# A nanobody against a DUF4440 domain-containing protein

The target was a DUF4440 domain-containing protein. The site considered here comprised its N-terminal helix and a neighbouring β-strand.

Target sequence: MLDNTLFHAAHSIHHVHVLIQEVFTRPAAETQATLEALMAVFADDFSMVGTAGNVFDRQQVEQLFHRAAGARPGLEIVVGDVRVVWQAGENVAVRYKETHRLPGGEQARWSLAILECSDRGVMWRCLHETATAQ

The binder was a 122-residue nanobody (VHH), whose framework carried three variable loops, CDR1 to CDR3.

Starting sequence: QVQLVESGGGLVQAGGSLRLSCAASGSISSLNGVGWYRQAPGKQRELVAVIAKNGRTKYADSVEGRSTISSDNAKNTVYLQLSSLKPEDTAVYYCNALRITEDGLLRIDMYWGQGTQVTVSS

Here is the predicted structure of the unmutated complex.
Amino acid sequence: MLDNTLFHAAHSIHHVHVLIQEVFTRPAAETQATLEALMAVFADDFSMVGTAGNVFDRQQVEQLFHRAAGARPGLEIVVGDVRVVWQAGENVAVRYKETHRLPGGEQARWSLAILECSDRGVMWRCLHETATAQ
Amino acid sequence: QVQLVESGGGLVQAGGSLRLSCAASGSISSLNGVGWYRQAPGKQRELVAVIAKNGRTKYADSVEGRSTISSDNAKNTVYLQLSSLKPEDTAVYYCNALRITEDGLLRIDMYWGQGTQVTVSS
Repeated sequence: MLDNTLFHAAHSIHHVHVLIQEVFTRPAAETQATLEALMAVFADDFSMVGTAGNVFDRQQVEQLFHRAAGARPGLEIVVGDVRVVWQAGENVAVRYKETHRLPGGEQARWSLAILECSDRGVMWRCLHETATAQ
Repeated sequence: QVQLVESGGGLVQAGGSLRLSCAASGSISSLNGVGWYRQAPGKQRELVAVIAKNGRTKYADSVEGRSTISSDNAKNTVYLQLSSLKPEDTAVYYCNALRITEDGLLRIDMYWGQGTQVTVSS
């Protein structure tokens, strides 16, 4: 039971960040398919809190990614320190470290994601990001 | 650190069979599960099959009845046997492994191979 849900959750966390990296790094004219795949993982009522403390709903997150397209050529996003902090049935809360690397340095955040894992896929319901002091 | 190397991919005619292998650099008995994922052009990566440390298996609906996942702990290798192959099975197949450790909270370490291409012609 735990192993199947954890496989799906871990895969989604890593894959979503590959897609986000592609949005930031590919020319904006080439990102439409990536943006569609990325937005498909978010629930209709998805919300997130960014590192500056702003709250975004799903539509605002989509606008953010449209604005981000091609904005950080060379960005590498590394996911690590993945830990399950809560699970109830198909729902998991997973904390992980998300490090953004550019030639001029790196910035990290602790991310907490609430994921609904089903046989049809993983649905992201909430994301909360806290910047690290490094 | 665990390294995973896939092999056994290639070109096969529809209706044919392939056996994919995933060799691990460390003992697979230390892994909580090993799975196979695939990604077709323009699609998201999807689960194909997983085998847990206790030997339980699970299959995606798209390959149920046409696939078998198994492990050989002595060879540190997990196999995916695919039969009755269809053109829609064309994809890069990736081996994936999870190690779960408990140090206060459950820690998940995830490993991927670089993939092996399977192409099914009509």

Residues are numbered sequentially along each chain, not by an antibody numbering scheme. All structures and changes in binding described here were predicted, and none was measured. Each mutant was made from, and compared with, the parent sequence, meaning the best design up to that point. The starting nanobody could not be placed on the target with confidence.

## CDR2 and the flanks of CDR3

R56M in CDR2 and L98N in CDR3 were together predicted to weaken binding. Neither this mutant nor the parent sequence had a reliable position on the target, so contacts could not explain the difference or assign it to one substitution. Both were dropped.

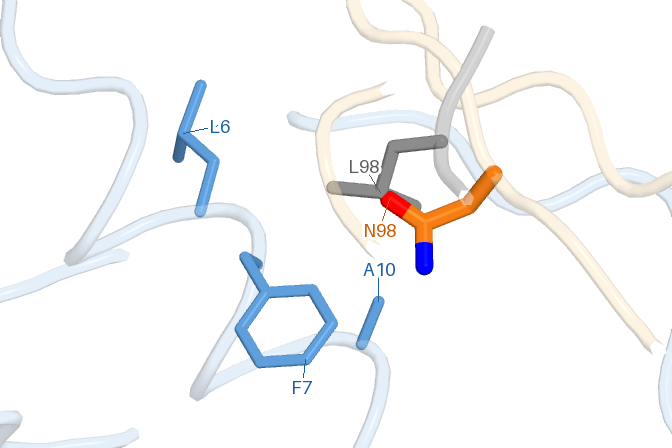
L98N is shown with target Leu6, Phe7 and Ala10, with the old side chain in gray, the new one in orange and the target's residues in blue. Dashes in these pictures mark polar contacts in a single prediction; the text counts only contacts that most of the models share.

I108L, in CDR3, was predicted to strengthen binding greatly, and this mutant became the parent sequence. The nanobody now took up a defined position, with its Leu108 resting against target Ala10, Val82 and Val84 and sharing a main-chain hydrogen bond with Val82. One residue thus bridged helix and strand. Leucine branches farther from the backbone than isoleucine, which may have helped in this background, but there were no reliable earlier contacts to compare.

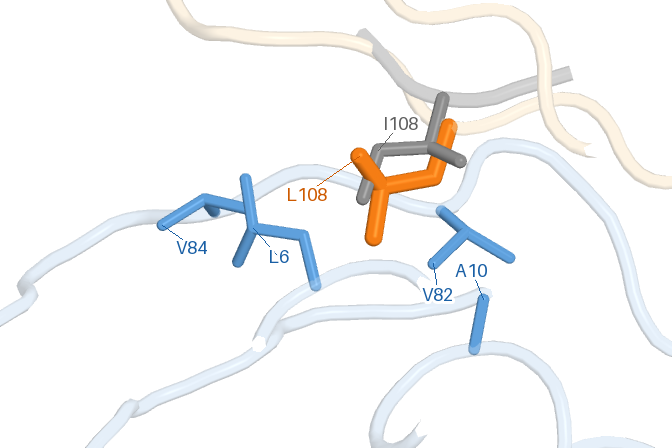
I108L is shown with target Leu6, Ala10, Val82 and Val84.

Combining A52F in CDR2 with L98M in CDR3 was predicted to be advantageous, and both were carried forward. Binder Ala52 had only grazed target Asp3 and Asn4, whereas the larger phenylalanine lay against both and reached Phe7. Binder Met98 kept the leucine's contacts with target Leu6 and Phe7.

Elsewhere, binder Tyr37 and Asn96 gained hydrogen bonds to target His11 and binder Leu105 reached target Val85, although Asn96 lost touch with target Phe7. Fuller coverage of the helix plausibly explained the gain, but neither substitution could be credited alone.

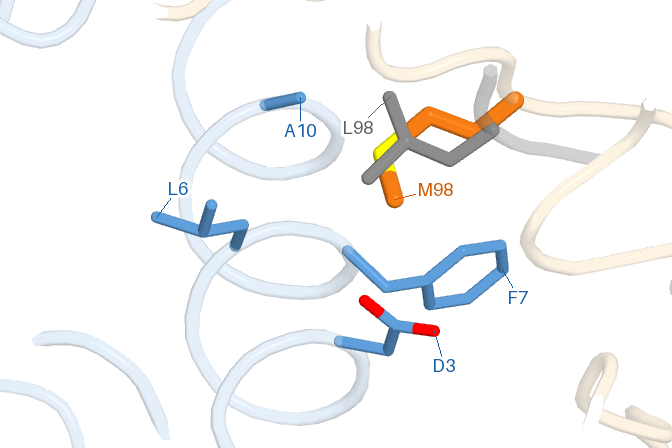
L98M is shown with target Asp3, Leu6, Phe7 and Ala10.

## The middle of CDR3

L105M was predicted to weaken binding and was not kept. Both leucine and methionine lay against Arg83 and Val85 of the target strand, so the contacts did not explain the loss. A flexible, unbranched chain may have fitted that surface less well.

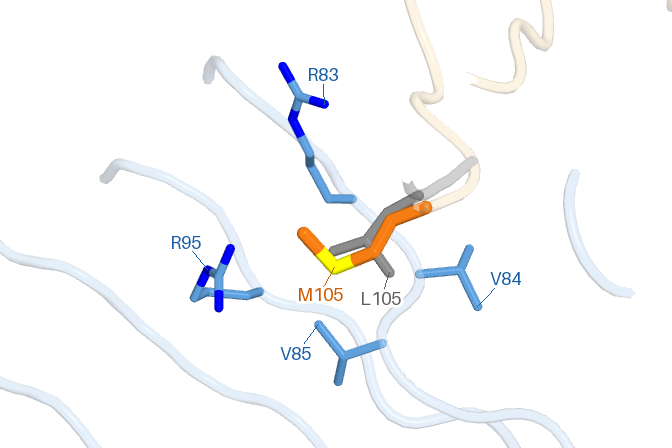
L105M is shown with target Arg83, Val84, Val85 and Arg95.

The mutant carrying I100M and L105V was predicted to bind far more weakly and was discarded. Binder Met100 added target Asp3 to the isoleucine's contact with Leu6, but the shorter Val105 touched target Arg83 without reaching Val85. Hydrogen bonds also disappeared between binder Asn96 and target His11, and between binder Asp103 and target Arg83. These losses apparently outweighed the added contact.

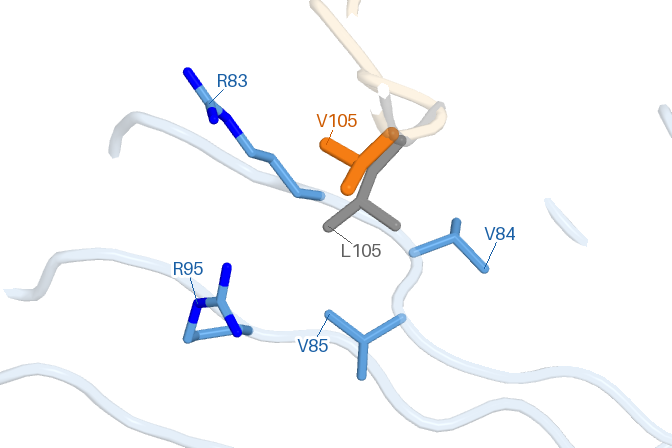
L105V is shown with target Arg83, Val84, Val85 and Arg95.

L106I was predicted to be severely damaging, so leucine stayed. Either residue touched target Val84 and formed a main-chain hydrogen bond with it, yet the mutant lost the bonds from binder Asn96 to target His11 and from binder Asp103 to target Arg83. Branching next to the backbone may have shifted the loop enough to disturb other positions.

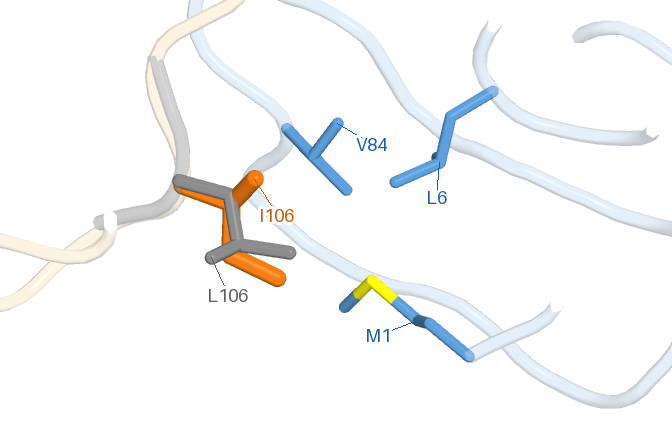
L106I is shown with target Met1, Leu6 and Val84.

## CDR3 across the helix and strand

M98Y was predicted to weaken binding sharply and was set aside. Binder Met98 had touched both Leu6 and Phe7 on the target helix, while tyrosine kept only Phe7. Binder Phe52 also lost target Asp3. The rigid ring probably fitted poorly where a slimmer aliphatic chain could lie against both helix residues.

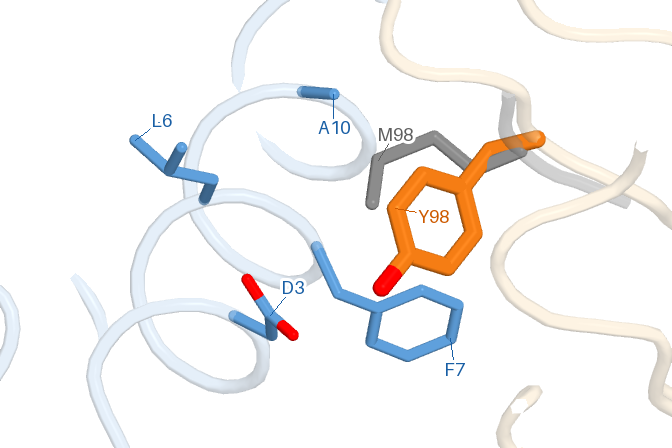
M98Y is shown with target Asp3, Leu6, Phe7 and Ala10.

For M110H, the prediction was much weaker binding, and methionine was retained. Binder Met110 had lain along target Ala10, His11 and His14, but with histidine the nanobody could no longer be placed reliably. A polar ring was presumably a poor replacement for a pliable, nonpolar chain on this helix face.

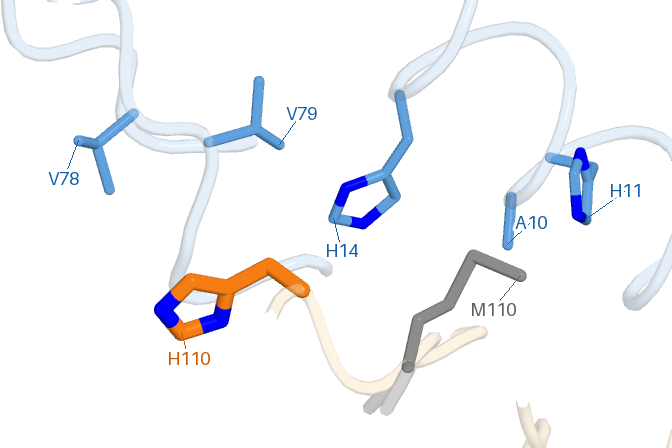
M110H, laid onto the parent sequence's pose, is shown with target Ala10, His11, His14, Val78 and Val79.

L108Y was predicted to be highly damaging and was rejected. Binder Leu108 had nestled among target Leu6, Ala10, Val82 and Val84, whereas the mutant had no dependable binding position. Tyrosine was probably too bulky for this nonpolar space, and its hydroxyl may have lacked a partner.

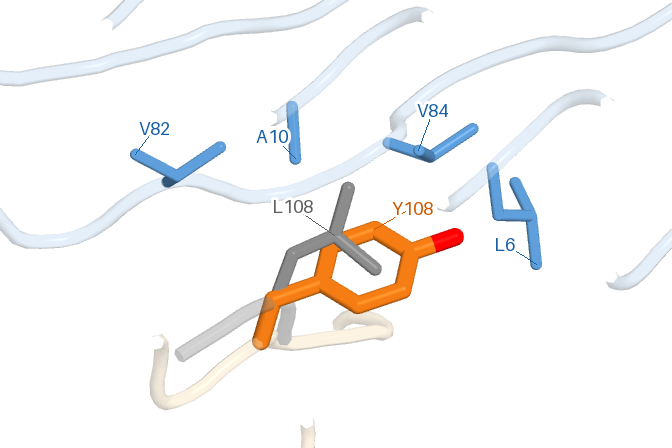
L108Y is shown with target Leu6, Ala10, Val82 and Val84.

The charge reversal R107E was predicted to weaken binding greatly, so arginine remained. Binder Arg107 had rested against target Arg83 despite their shared positive charge. Glutamate might have turned that repulsion into attraction, but instead the modelled complex became uncertain. Arginine's long side chain may have supplied useful packing, or nearby target Asp81 may have repelled the new acid.

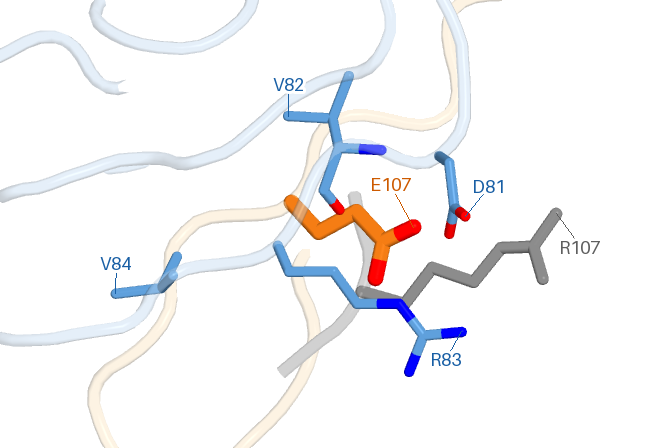
R107E, laid onto the parent sequence's pose, is shown with target Asp81, Val82, Arg83 and Val84.

## CDR1 and CDR2 at the start of the helix

N32L in CDR1 and K53L in CDR2 were together predicted to be tolerated, leaving binding about the same. Both original residues had brushed target Asp3. Binder Leu32 now met target Leu6 and Phe7, while Leu53 made no lasting contact. Binder Met98 gained target Ala10 and binder Arg107 formed a salt bridge with target Asp81, but binder Met98 and Ile100 both lost target Leu6. Gains and losses seemed to cancel, and the parent sequence was retained.

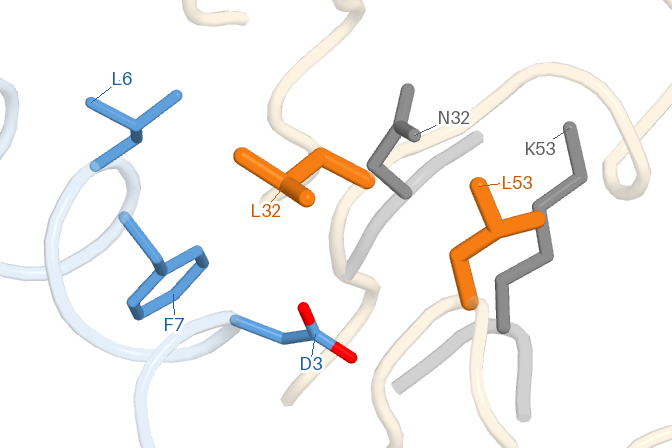
N32L and K53L are shown with target Asp3, Leu6 and Phe7.

## Around target Arg83

L105V on its own was predicted to weaken binding and was not adopted. Valine again kept target Arg83 but lost Val85, probably for lack of reach, and binder Asp103 lost its hydrogen bond to Arg83. The penalty was smaller than when I100M accompanied it in the same parent sequence, suggesting that I100M had added to the damage.

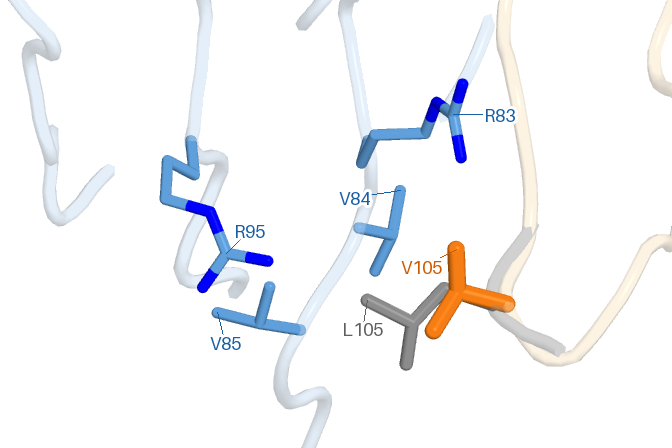
L105V is shown with target Arg83, Val84, Val85 and Arg95.

D103I, also in CDR3, was predicted to be very damaging and was dropped. Binder Asp103 had made a backbone hydrogen bond with target Arg83, which isoleucine only skimmed, and binder Leu108 lost target Ala10. Aspartate may have supported the loop's shape while complementing the arginine's charge.

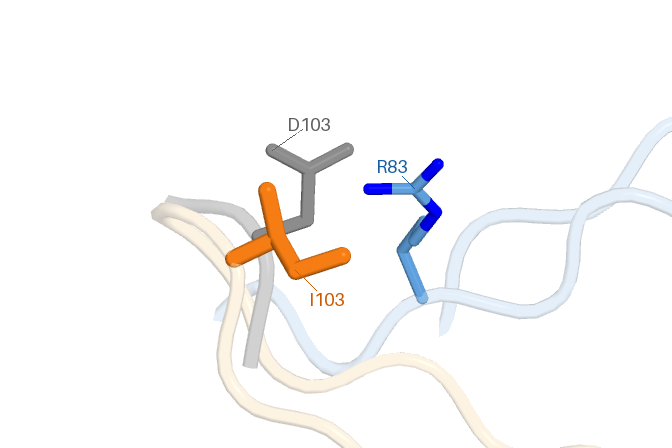
D103I is shown with target Arg83.

## The helix face and its surroundings

G33A, in CDR1, was predicted to strengthen binding and joined the parent sequence. Glycine had made no consistent contact, whereas alanine's methyl group met target Phe7. The benefit probably came from filling a small gap beside the ring, perhaps helped by a less flexible backbone.

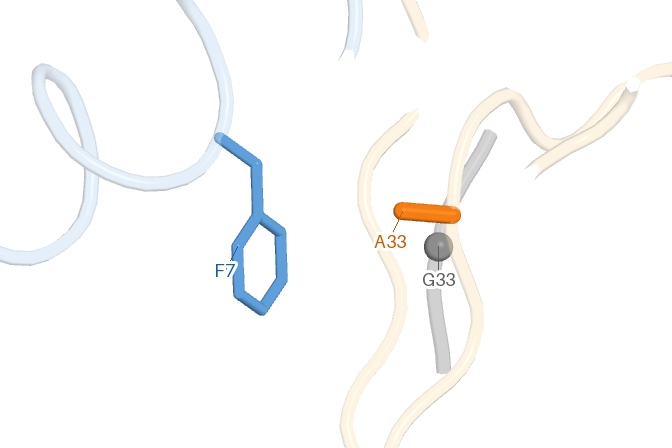
G33A is shown with target Phe7.

N54D in CDR2, paired with L108I in CDR3, was predicted to leave binding essentially unchanged, and neither was kept. Binder residue 54 hardly touched target Met1 in either form. Binder Ile108 preserved the leucine's packing and its main-chain bond to target Val82, while binder Met98 gained target Asp3. Unless N54D masked a cost, leucine's earlier advantage depended on the background, perhaps fading once other contacts held the nanobody in place.

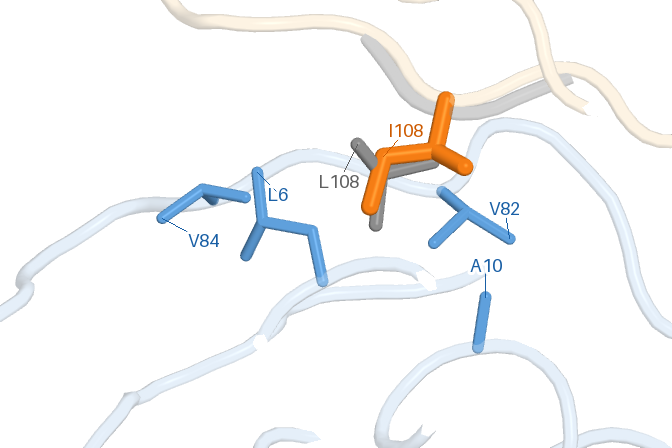
L108I is shown with target Leu6, Ala10, Val82 and Val84.

With V50G, in CDR2, binding was predicted to weaken greatly, so valine stayed. Binder Val50 had pressed against target Phe7, and glycine had no side chain to take its place. A new hydrogen bond from binder Lys58 to target His8 apparently could not make up for uncovering the ring.

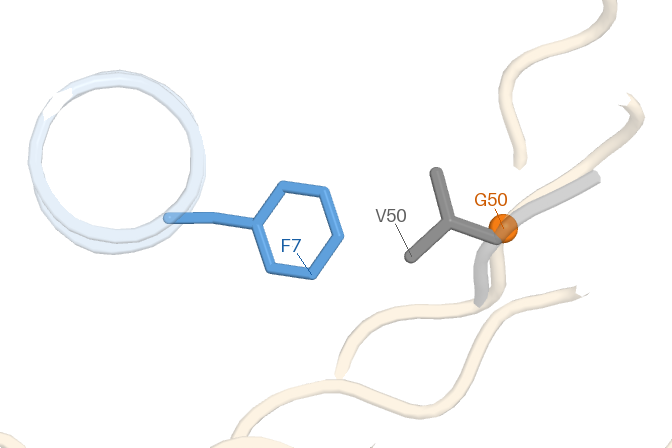
V50G is shown with target Phe7.

R56L, in CDR2, was predicted to be neutral and was not carried forward. Leucine settled against target Met1, which arginine had scarcely reached. Chain ends are often mobile, so the extra packing may have been worth little.

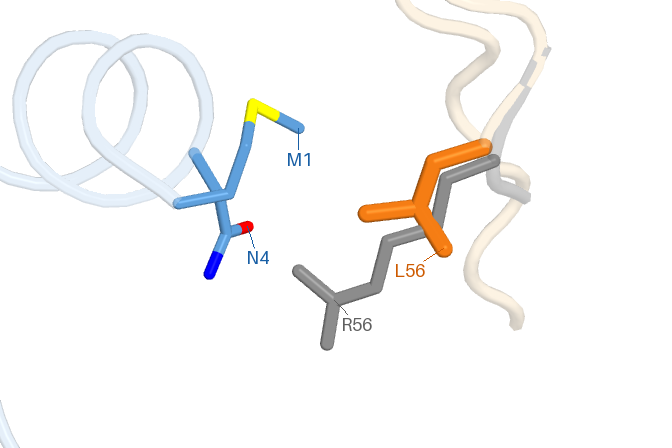
R56L is shown with target Met1 and Asn4.

Together, K58R in CDR2 and L108E in CDR3 were predicted to be severely damaging, and both were rejected. Binder Lys58 had touched and hydrogen-bonded to target Asn4, and binder Leu108 had occupied the nonpolar space between helix and strand. The mutant gave no trustworthy complex. Burying a charged glutamate was a likely cause, although the effect of K58R was not isolated.

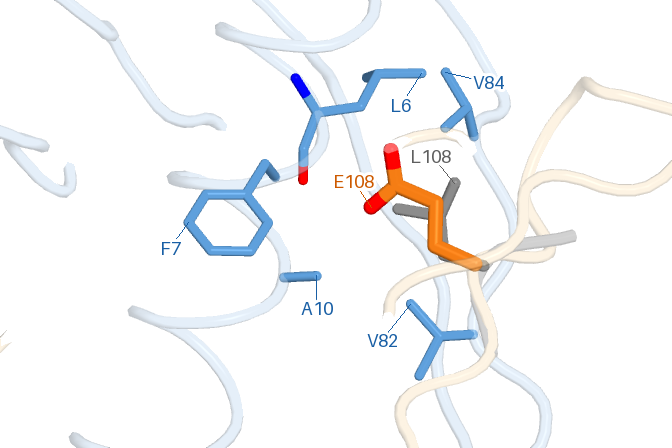
L108E, laid onto the parent sequence's pose, is shown with target Leu6, Phe7, Ala10, Val82 and Val84.

## The whole interface

The best design carried G33A, A52F, L98M and I108L. Its interface was modelled with confidence, and it was predicted to bind far more strongly than the starting nanobody.

Final sequence: QVQLVESGGGLVQAGGSLRLSCAASGSISSLNAVGWYRQAPGKQRELVAVIFKNGRTKYADSVEGRSTISSDNAKNTVYLQLSSLKPEDTAVYYCNAMRITEDGLLRLDMYWGQGTQVTVSS

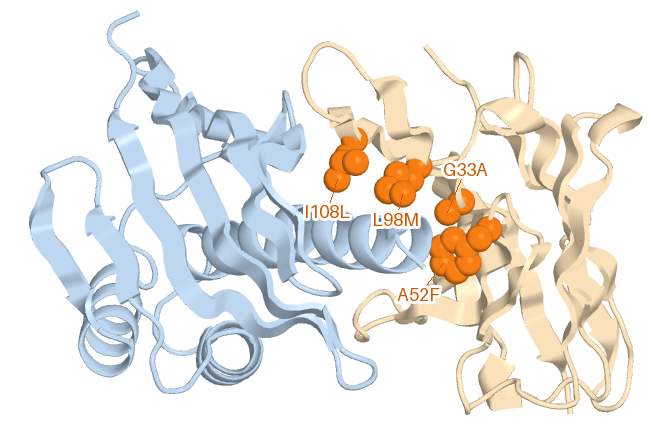
The whole final complex is shown with the target in pale blue, the binder in pale orange and the side chains that differ from the start as orange spheres.

On the helix, the predictions favored surrounding target Phe7 with nonpolar side chains of suitable size: binder Ala33, Val50, Phe52 and Met98. Framework Tyr37 joined this group and hydrogen-bonded to target His11. Nearby, binder Met110 covered target Ala10 and His11, binder Ile100 covered target Leu6, and binder Lys58 bonded to target Asn4.

On the strand, they favored main-chain pairing of binder Leu106 and Leu108 with target Val84 and Val82, respectively. Binder position 108 called for a medium-sized aliphatic residue, with isoleucine tolerated in a later background. Binder positions 105 and 106 did best with leucine, accompanied by Asp103 and Arg107 beside target Arg83.

The predictions argued against tyrosine at binder positions 98 or 108, histidine at 110, glycine at 50, isoleucine at 103 or 106, valine or methionine at 105, and glutamate at 107 or, probably, 108. Extra packing on target Met1 brought no predicted benefit.